A nanobody against a bacterial GNAT acetyltransferase domain

The surface this nanobody covered on its target, a bacterial acetyltransferase (GNAT) domain-containing protein, consisted of acidic helical patches and neighbouring loops bearing hydrophobic side chains. All structures and binding effects described here were computed, and only experiments could confirm them.

Target sequence: MIEYRKIDVREKQELTELMNIIIAGLENKDFFLPFTAEEIDAMFDENNAVTYGAYNDGKLVATSQLYLGDEFVDEIKVALGIENVKAAEFGGVMVLKECRNKGIMKHFSSILVEEARKRGYDYIVACAHSENIPSNSAIMAIGAKLMKTGDLIGHCNRNMYLFNLKNAQKD

Starting nanobody: QVQLVESGGGLVQPGGSLRLSCAASRSDFKDYIVGWYRQAPGKERESVASHNKFGRINYADSVKGRFTISRDNAKNTVYLQMNSLKPEDTAVYYCTTFDSKEKRYSWGQGTQVTVSS

Modelled complex:
């Protein structure tokens, strides 16, 4: 049975190990750039991110983040011409290969959309490497619209998506 | 507003090396994403390399293994070491920063790199 909850800061090692397993299994390493230790610390700063985990029999098998603005989301906002709009970012979803196709990504998107609504956000942004089919499919499945493909500093060939929280119930 | 000044461009033969430098005017340089773009004649500007404030580095596929970005926050400077240069690397190279607090890019004026016999 898969349980979903916010990740406790004492679980940083488990999150780091999950990340390492995911990266080791990637066919294209450009699909997921490893987080630094400082970036992982920022995931547990409540001013920067809301980080959820999925647990199978108490083992962390997946994670996702909602980034709340500032340095994690602001380049995407500028690229989309919405720099003055309250937007959060749907963070990179990490799911163990054996746990894929169990509705985990859909469940995370539901949780994080509700977190964004409760916090008064107007939009969620997301991005993925244009050739990362699973990530792009998941982002579109939550109802996000492809707005732009291009380069950011540090991120080549990114599809950039926008999800309108005020109109999300239509469709 | 950050002022950025590139240097180190020039003419070099294929297989040669150049080191680009970019000096920034502000002491909060350490808080920026910094990077390099290039623009060849008649082409759109493209990302080359980046270095975020936490030390995460990324490269365009076309330069991986040949170019190295580094930054020195004490000197407010970012570098691009370019090895094994090819004619396809001929471009104006721009230093860039992104300031998340101001939601603003800053760009240098560019330095020409020409790889030719």
């Amino acid at each position: 049975m898969i349980e979903y909850r916010k990740i406790d800061v004492r679980e940083k090692q488990e999150l780091t190990e999950l990340m390492n397993i995911i990266i080791a299994g990637l066919e294209n390493k450009d699909f997921f750039l490893p987080f630094t230790a400082e970036e992982i610390d920022a995931m547990f700063d409540e001013n920067n991110a809301v980080t959820y985990g999925a647990y199978n029999d108490g083992k962390l098998v997946a994670t996702s983040q909602l980034y709340l603005g500032d340095e994690f989301v602001d380049e995407i906002k500028v690229a989309l011409g919405i720099e003055n709009v309250k937007a959060a970012e749907f963070g990179g979803v990490m799911v163990l290969k054996e746990c894929r196709n169990k509705g985990i990504m859909k469940h995370f998107s539901s949780i994080l959309v509700e977190e964004a609504r409760k916090r008064g956000y107007d939009y969620i942004v997301a991005c993925a490497h244009s050739e990362n089919i699973p990530s792009n499919s998941a982002i579109m499945a939550i109802g996000a619209k492809l707005m732009k493909t291009g380069d950011l500093i540090g991120h080549c060939n990114r599809n950039m998506y926008l999800f309108n929280l005020k109109n999300a119930q239509k469709d | 507003q950050v002022q950025l000044v590139e240097s180190g461009g020039g003419l070099v033969q294929p297989g040669g090396s150049l080191r680009l430098s970019c000096a920034a005017s502000r002491s909060d340089f350490k808080d920026y994403i910094v990077g390099w773009y290039r623009q060849a004649p008649g082409k759109e500007r493209e990302s080359v390399a980046s270095h975020n404030k936490f030390g995460r580095i990324n490269y365009a596929d076309s330069v991986k293994g040949r170019f190295t970005i580094s930054r020195d926050n004490a000197k407010n400077t970012v570098y691009l070491q370019m090895n094994s240069l090819k004619p396809e690397d001929t471009a104006v190279y721009y230093c860039t920063t992104f300031d998340s607090k101001e939601k603003r890019y800053s760009w240098g004026q560019g330095t020409q790199v020409t790889v030719s016999s």

Numbering is sequential along each chain and follows no antibody scheme. At the outset, the binder's CDR2 lay against target Leu33, Phe35, Glu38 and Glu39, while CDR3 covered target Glu71, Asp74, Glu75 and Val78. Residues from all three CDRs and the framework gathered around target Ile153. Each round mutated the best binder so far, the working design, and was compared with it.

Round 1. Phe54→Leu and Tyr59→Gln, both in CDR2, were predicted to strengthen binding. Leu54 kept the phenylalanine's packing against target Glu38 and Glu39 and added a backbone hydrogen bond to target Thr36, perhaps because a smaller side chain let the loop settle closer. Gln59 only grazed target Gly154, where tyrosine had made no lasting contact. Neither mutation was tested alone, and both entered the working design.

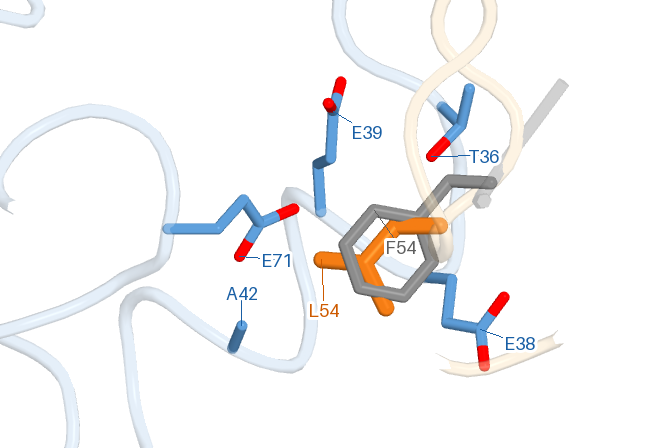
Phe54→Leu near target Thr36, Glu38 and Glu39, with the old side chain gray, the new one orange and target residues blue. In every panel, a dashed line is a polar contact in that particular model; a bond that most other predictions lack is treated as absent in the text.

Round 2. Ile33→Tyr, Asn58→Thr, Phe98→His and Ser100→Lys gave what was probably a far worse binder, which the model could not place reliably. All the original residues had touched the target, including CDR3's Phe98 against target Asp74, Glu75 and Val78. A more polar histidine might have suited the valine poorly, but the cause could not be singled out.

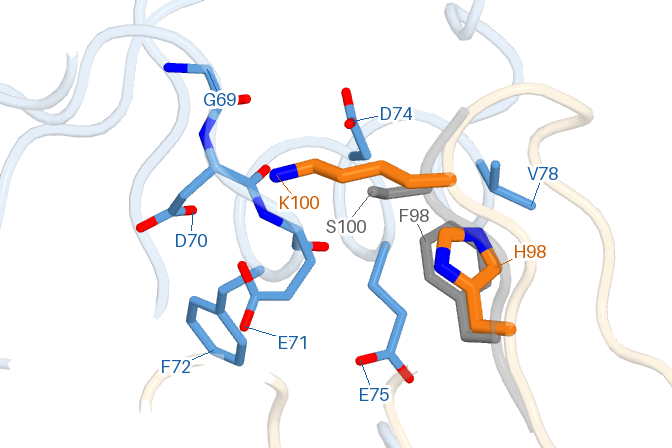
Phe98→His and Ser100→Lys, overlaid on the earlier pose, near target Glu71, Asp74, Glu75 and Val78.

Round 3. The computed outcome of Ser50→Gln, Lys53→Glu, Ile57→Val and Tyr105→Asp was a large loss, with no dependable binding geometry. Ser50 had hydrogen-bonded to the backbone of target Ile153, and Ile57 had only brushed the target. Lys53 had lain against target Glu71, and Tyr105 had hydrogen-bonded to target Glu75. Placing carboxylates beside both glutamates plausibly caused repulsion.

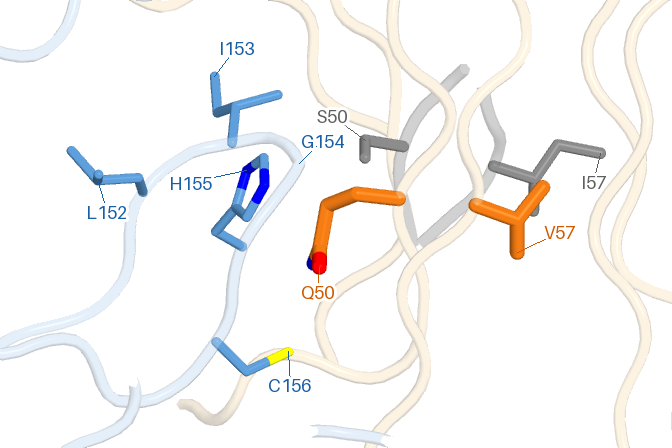
Ser50→Gln and Ile57→Val beside the target loop from Leu152 to Cys156.

Round 4. The binder was changed by Gly35→Ile in CDR1 and Arg56→Tyr in CDR2. What followed was severe predicted impairment and an uncertain pose. Arg56 had formed a salt bridge with target Glu39, packed against target Phe35 and hydrogen-bonded to the backbone of target Leu33. Tyrosine could not supply that charge, while isoleucine added bulk where Gly35 had just reached target Ile153.

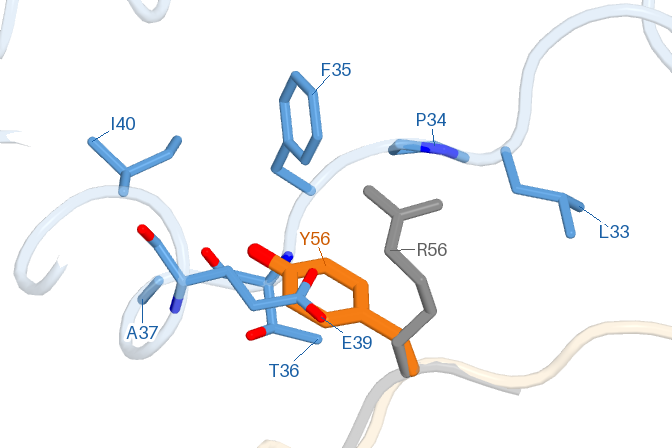
Arg56→Tyr, overlaid on the earlier pose, near target Leu33, Phe35 and Glu39.

Round 5. The thing to know about Ile33→Phe and Leu54→His is that they weakened the modelled interaction. Locally both looked reasonable: Phe33 added target Phe72 to the isoleucine's contacts, and His54 gained a hydrogen bond to target Glu38. However, framework Ser47 lost its hydrogen bonds to target Asp151, Leu152 and Gly154, suggesting that the binder had shifted. The pair was dropped.

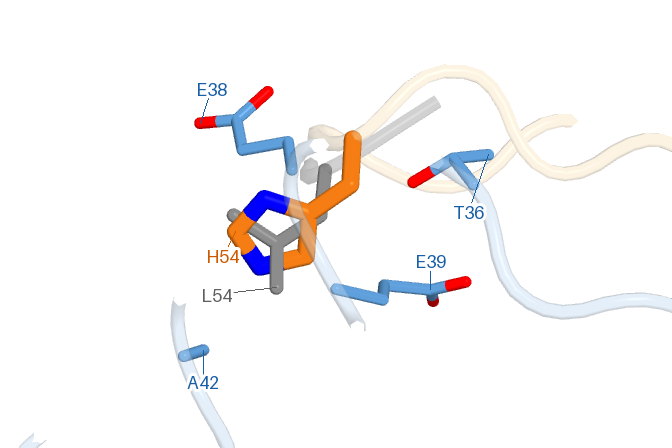
Leu54→His near target Thr36, Glu38 and Glu39.

Round 6. Following Asn58→Met and Thr96→Ser, predicted binding was sharply reduced. Methionine preserved the packing at position 58 but could not reproduce the hydrogen bond to target His155. In CDR3, serine lacked threonine's methyl group and scarcely reached target Ile153. Binder Lys64 also lost its salt bridge to target Asp30, and a new hydrogen bond from binder Tyr37 to the backbone of target Leu152 apparently did not compensate.

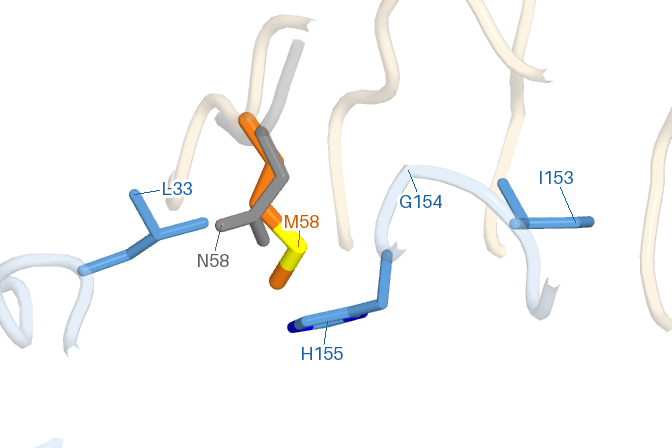
Asn58→Met near target Leu33, Gly154 and His155.

Round 7. Gly35→Tyr was predicted to weaken binding greatly, and no credible pose emerged. Glycine had made only glancing contact with target Ile153, but that need not have meant room to spare. Together with round 4, this suggested that the absence of a side chain left space for the target loop.

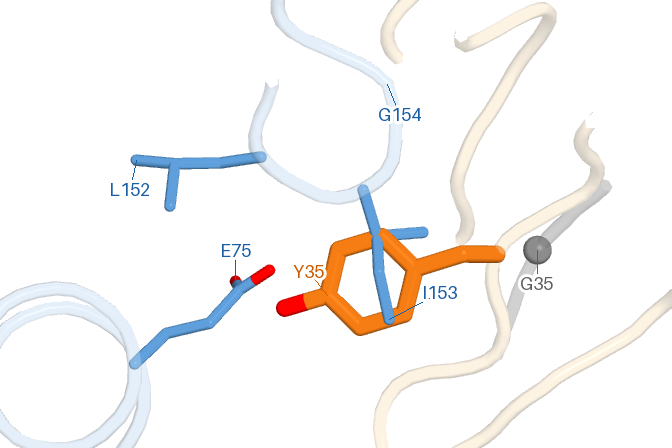
Gly35→Tyr, overlaid on the earlier pose, near target Glu75 and Ile153.

Round 8. Ile33→Phe with Arg56→Asp probably made a much poorer binder, again without a trustworthy pose. Aspartate put a negative charge where arginine had paired with target Glu39. Since Phe33 had been compatible with a defined complex in round 5, the charge reversal was the likelier culprit, although it was not isolated.

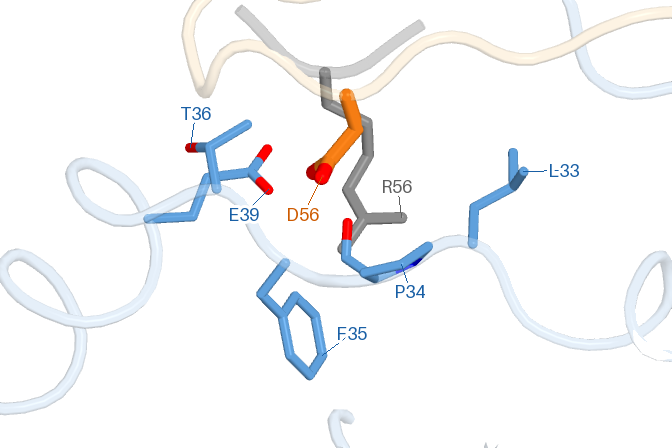
Arg56→Asp, overlaid on the earlier pose, near target Leu33, Phe35 and Glu39.

Round 9. The predicted outcome of Ile33→Ser and Asn58→Ser was essentially no change. Ser33 traded packing against target Glu71 and Ile153 for hydrogen bonds to Glu71, while Ser58 lost contact with target His155. Binder Ser50 gained a hydrogen bond to the backbone of target Gly154 as binder Ser47 lost its own. Gains and losses seemed to cancel, and the working design stayed as it was.

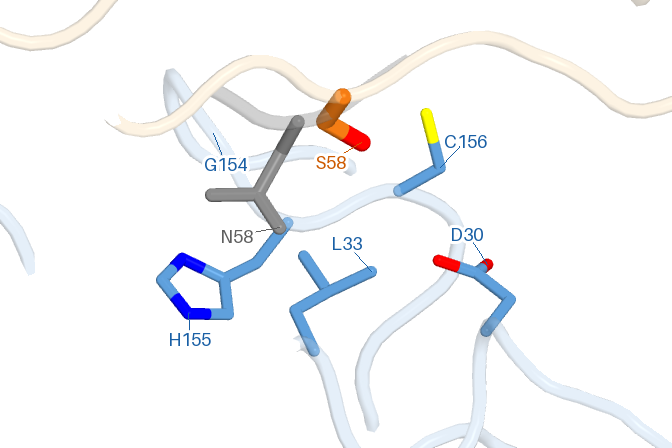
Asn58→Ser near target Leu33, Gly154 and His155.

Round 10. The binder was changed by Phe98→Trp, and the computed consequence was a steep decline, with its placement left unresolved. Phenylalanine had rested on the target helix at Asp74, Glu75 and Val78. Tryptophan's larger ring system may not have fitted there, so aromatic character alone appeared insufficient.

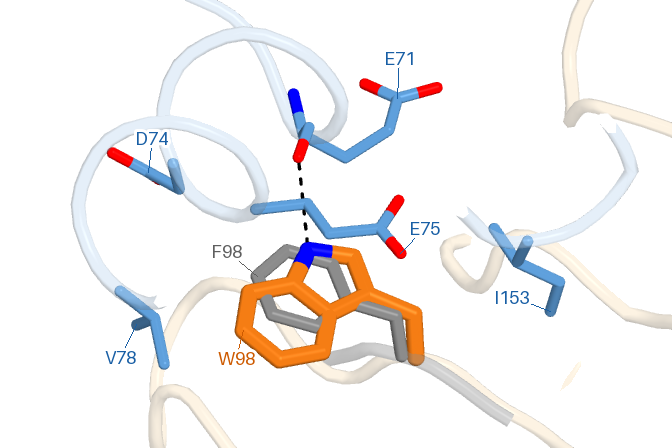
Phe98→Trp near target Asp74, Glu75 and Val78.

Round 11. Ile33→Pro in CDR1 strengthened the predicted interaction. Proline still packed against target Ile153 but no longer reached target Glu71, while binder Tyr37 and Ser47 lost contact with target Ile153 and Asp151, respectively. The contacts did not explain the gain, though proline may have held the loop in a useful shape. Pro33 joined the working design.

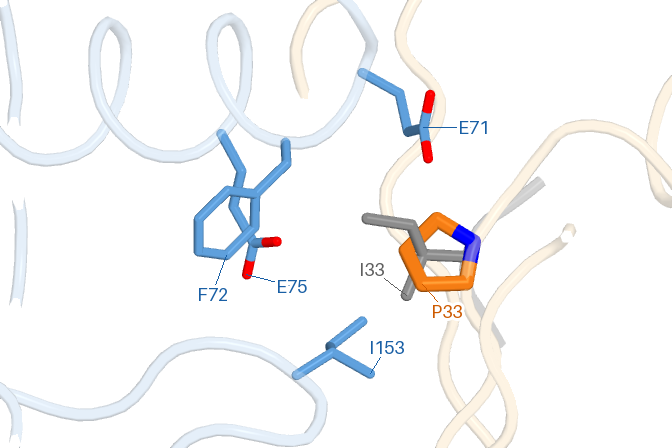
Ile33→Pro near target Glu71 and Ile153.

Round 12. Following Pro33→Ile and Phe98→Asp, expected binding fell heavily and no convincing complex was found. The first mutation undid the previous gain. The second removed the ring lying on target Val78 and set a carboxylate beside target Asp74 and Glu75. Since isoleucine had been accommodated before, lost packing and repulsion at position 98 probably mattered more.

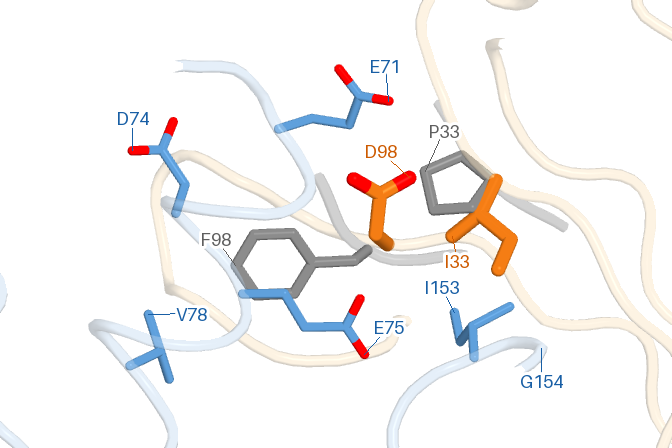
Phe98→Asp and Pro33→Ile, overlaid on the earlier pose, near target Asp74, Glu75, Val78 and Ile153.

Round 13. Asn58→Ile was predicted to weaken binding substantially. Isoleucine packed against target Leu33, Gly154 and His155, and binder Lys64 regained its salt bridge to target Asp30, but asparagine's hydrogen bond to the backbone of Gly154 disappeared. In this version of CDR2, leaving that backbone without its partner may have outweighed the added packing.

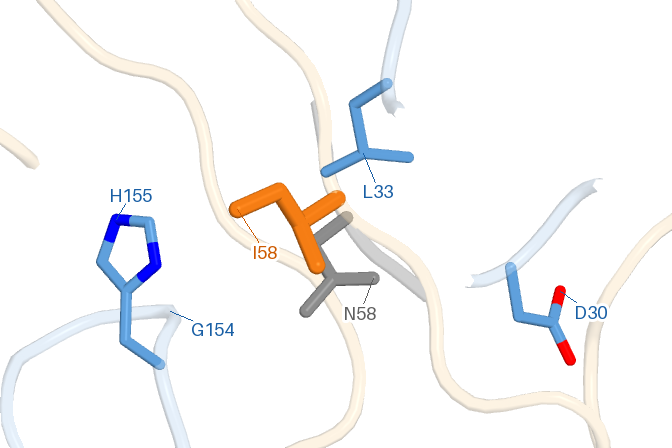
Asn58→Ile near target Asp30, Leu33, Gly154 and His155.

Round 14. Lys53→Arg and Ile57→Lys produced what was probably a better binder. Arg53 retained the lysine's packing and salt bridge with target Glu71, and position 57 had no persistent contact before or after. The contacts therefore gave no explanation, although extra positive charge could have suited this acidic surface. Both mutations were carried forward.

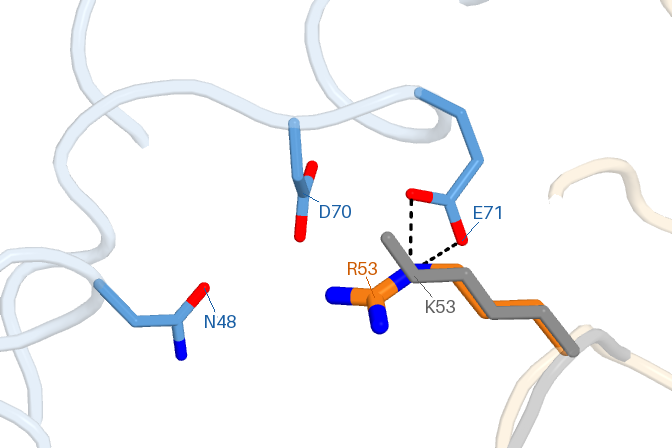
Lys53→Arg near target Asn48, Asp70 and Glu71.

Round 15. The modelled outcome of Tyr32→Phe, Asn52→Leu, Asn58→Ile and Gln59→Tyr was an improvement. Positions 32 and 59 stayed clear of the target. Leu52 exchanged a hydrogen bond to target Glu39 for hydrophobic packing on target Ile153. Ile58 again gave up the hydrogen bond to target Gly154, but this time binder Ser50 supplied one, which may explain the contrast with round 13. Binder Pro33 also reached target Glu71, while binder Ser100 lost its hydrogen bond to target Asp74. The whole set was kept, with no single mutation assignable as the cause.

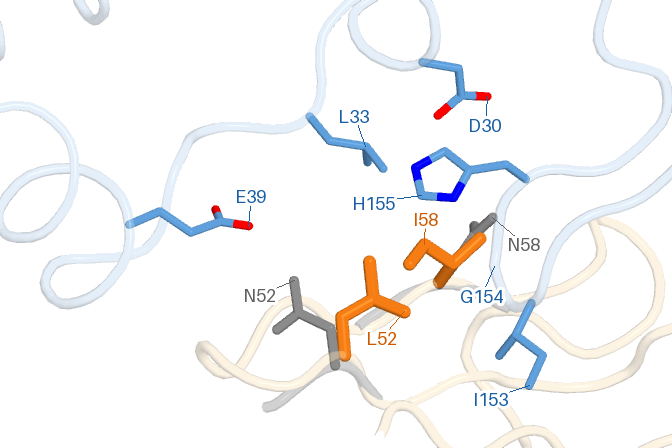
Asn58→Ile and Asn52→Leu near target Leu33, Glu39, Ile153 and Gly154.

Round 16. The binder was changed by Pro33→Ile and Ile58→Glu, and predicted binding suffered badly. Ile33 added contact with target Glu75, and Glu58 lay against target His155 instead of Gly154. Although framework contacts returned, binder Ser50 lost its hydrogen bond to Gly154, and binder Leu52 and Arg53 no longer packed on target Ile153 and Glu71. The pair seemed to have unseated CDR2 and was discarded.

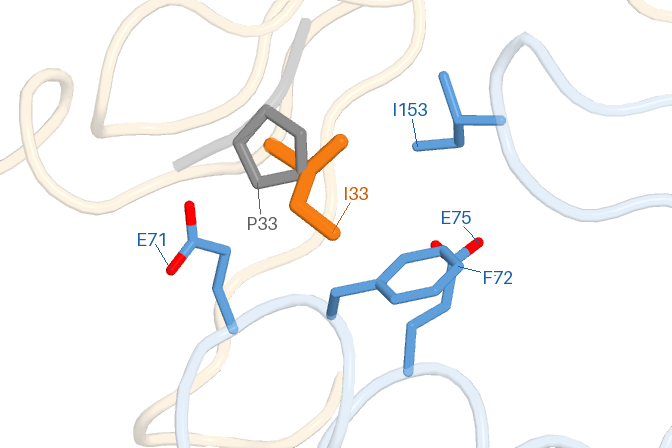
Pro33→Ile near target Glu71, Glu75 and Ile153.

The best design overall came from round 15. It had a confidently modelled interface and was predicted to bind far better than the starting nanobody. It carried Tyr32→Phe, Ile33→Pro, Asn52→Leu, Lys53→Arg, Phe54→Leu, Ile57→Lys and Asn58→Ile, with position 59 back to tyrosine.

Final nanobody: QVQLVESGGGLVQPGGSLRLSCAASRSDFKDFPVGWYRQAPGKERESVASHLRLGRKIYADSVKGRFTISRDNAKNTVYLQMNSLKPEDTAVYYCTTFDSKEKRYSWGQGTQVTVSS

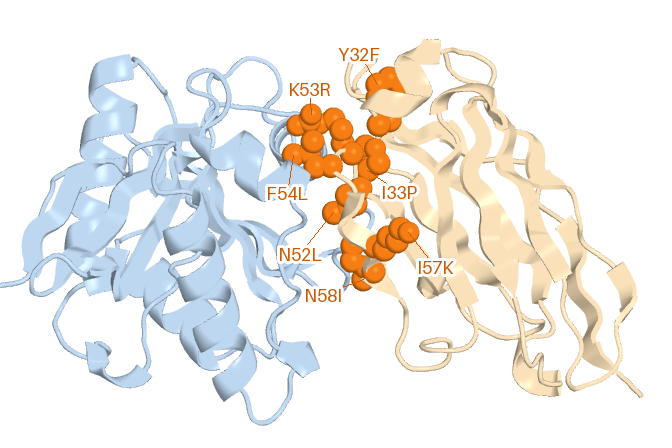
The final complex, with the target pale blue, the binder pale orange and side chains differing from the start as orange spheres.

For this target, the predictions favored a close, largely nonpolar fit around its Ile153, made by binder Pro33, Leu52, Thr96 and Tyr105, with glycine kept at position 35. They favored basic side chains facing its acids: binder Arg53 at Glu71, Arg56 at Glu39, Lys64 at Asp30 and Lys103 at Asp74. Binder Leu54 suited target Glu38 and Glu39, Phe98 suited the helix bearing target Val78, and Tyr105 offered a hydroxyl to target Glu75. The backbone of target Gly154 appeared to want a polar partner, with isoleucine at binder position 58 favored only in a design where Ser50 filled that role.

The predictions argued against bulk at binder position 35, tryptophan at 98 and replacing Arg56. Every variant that introduced an acidic residue also fared far worse in the models, although each carried other mutations too.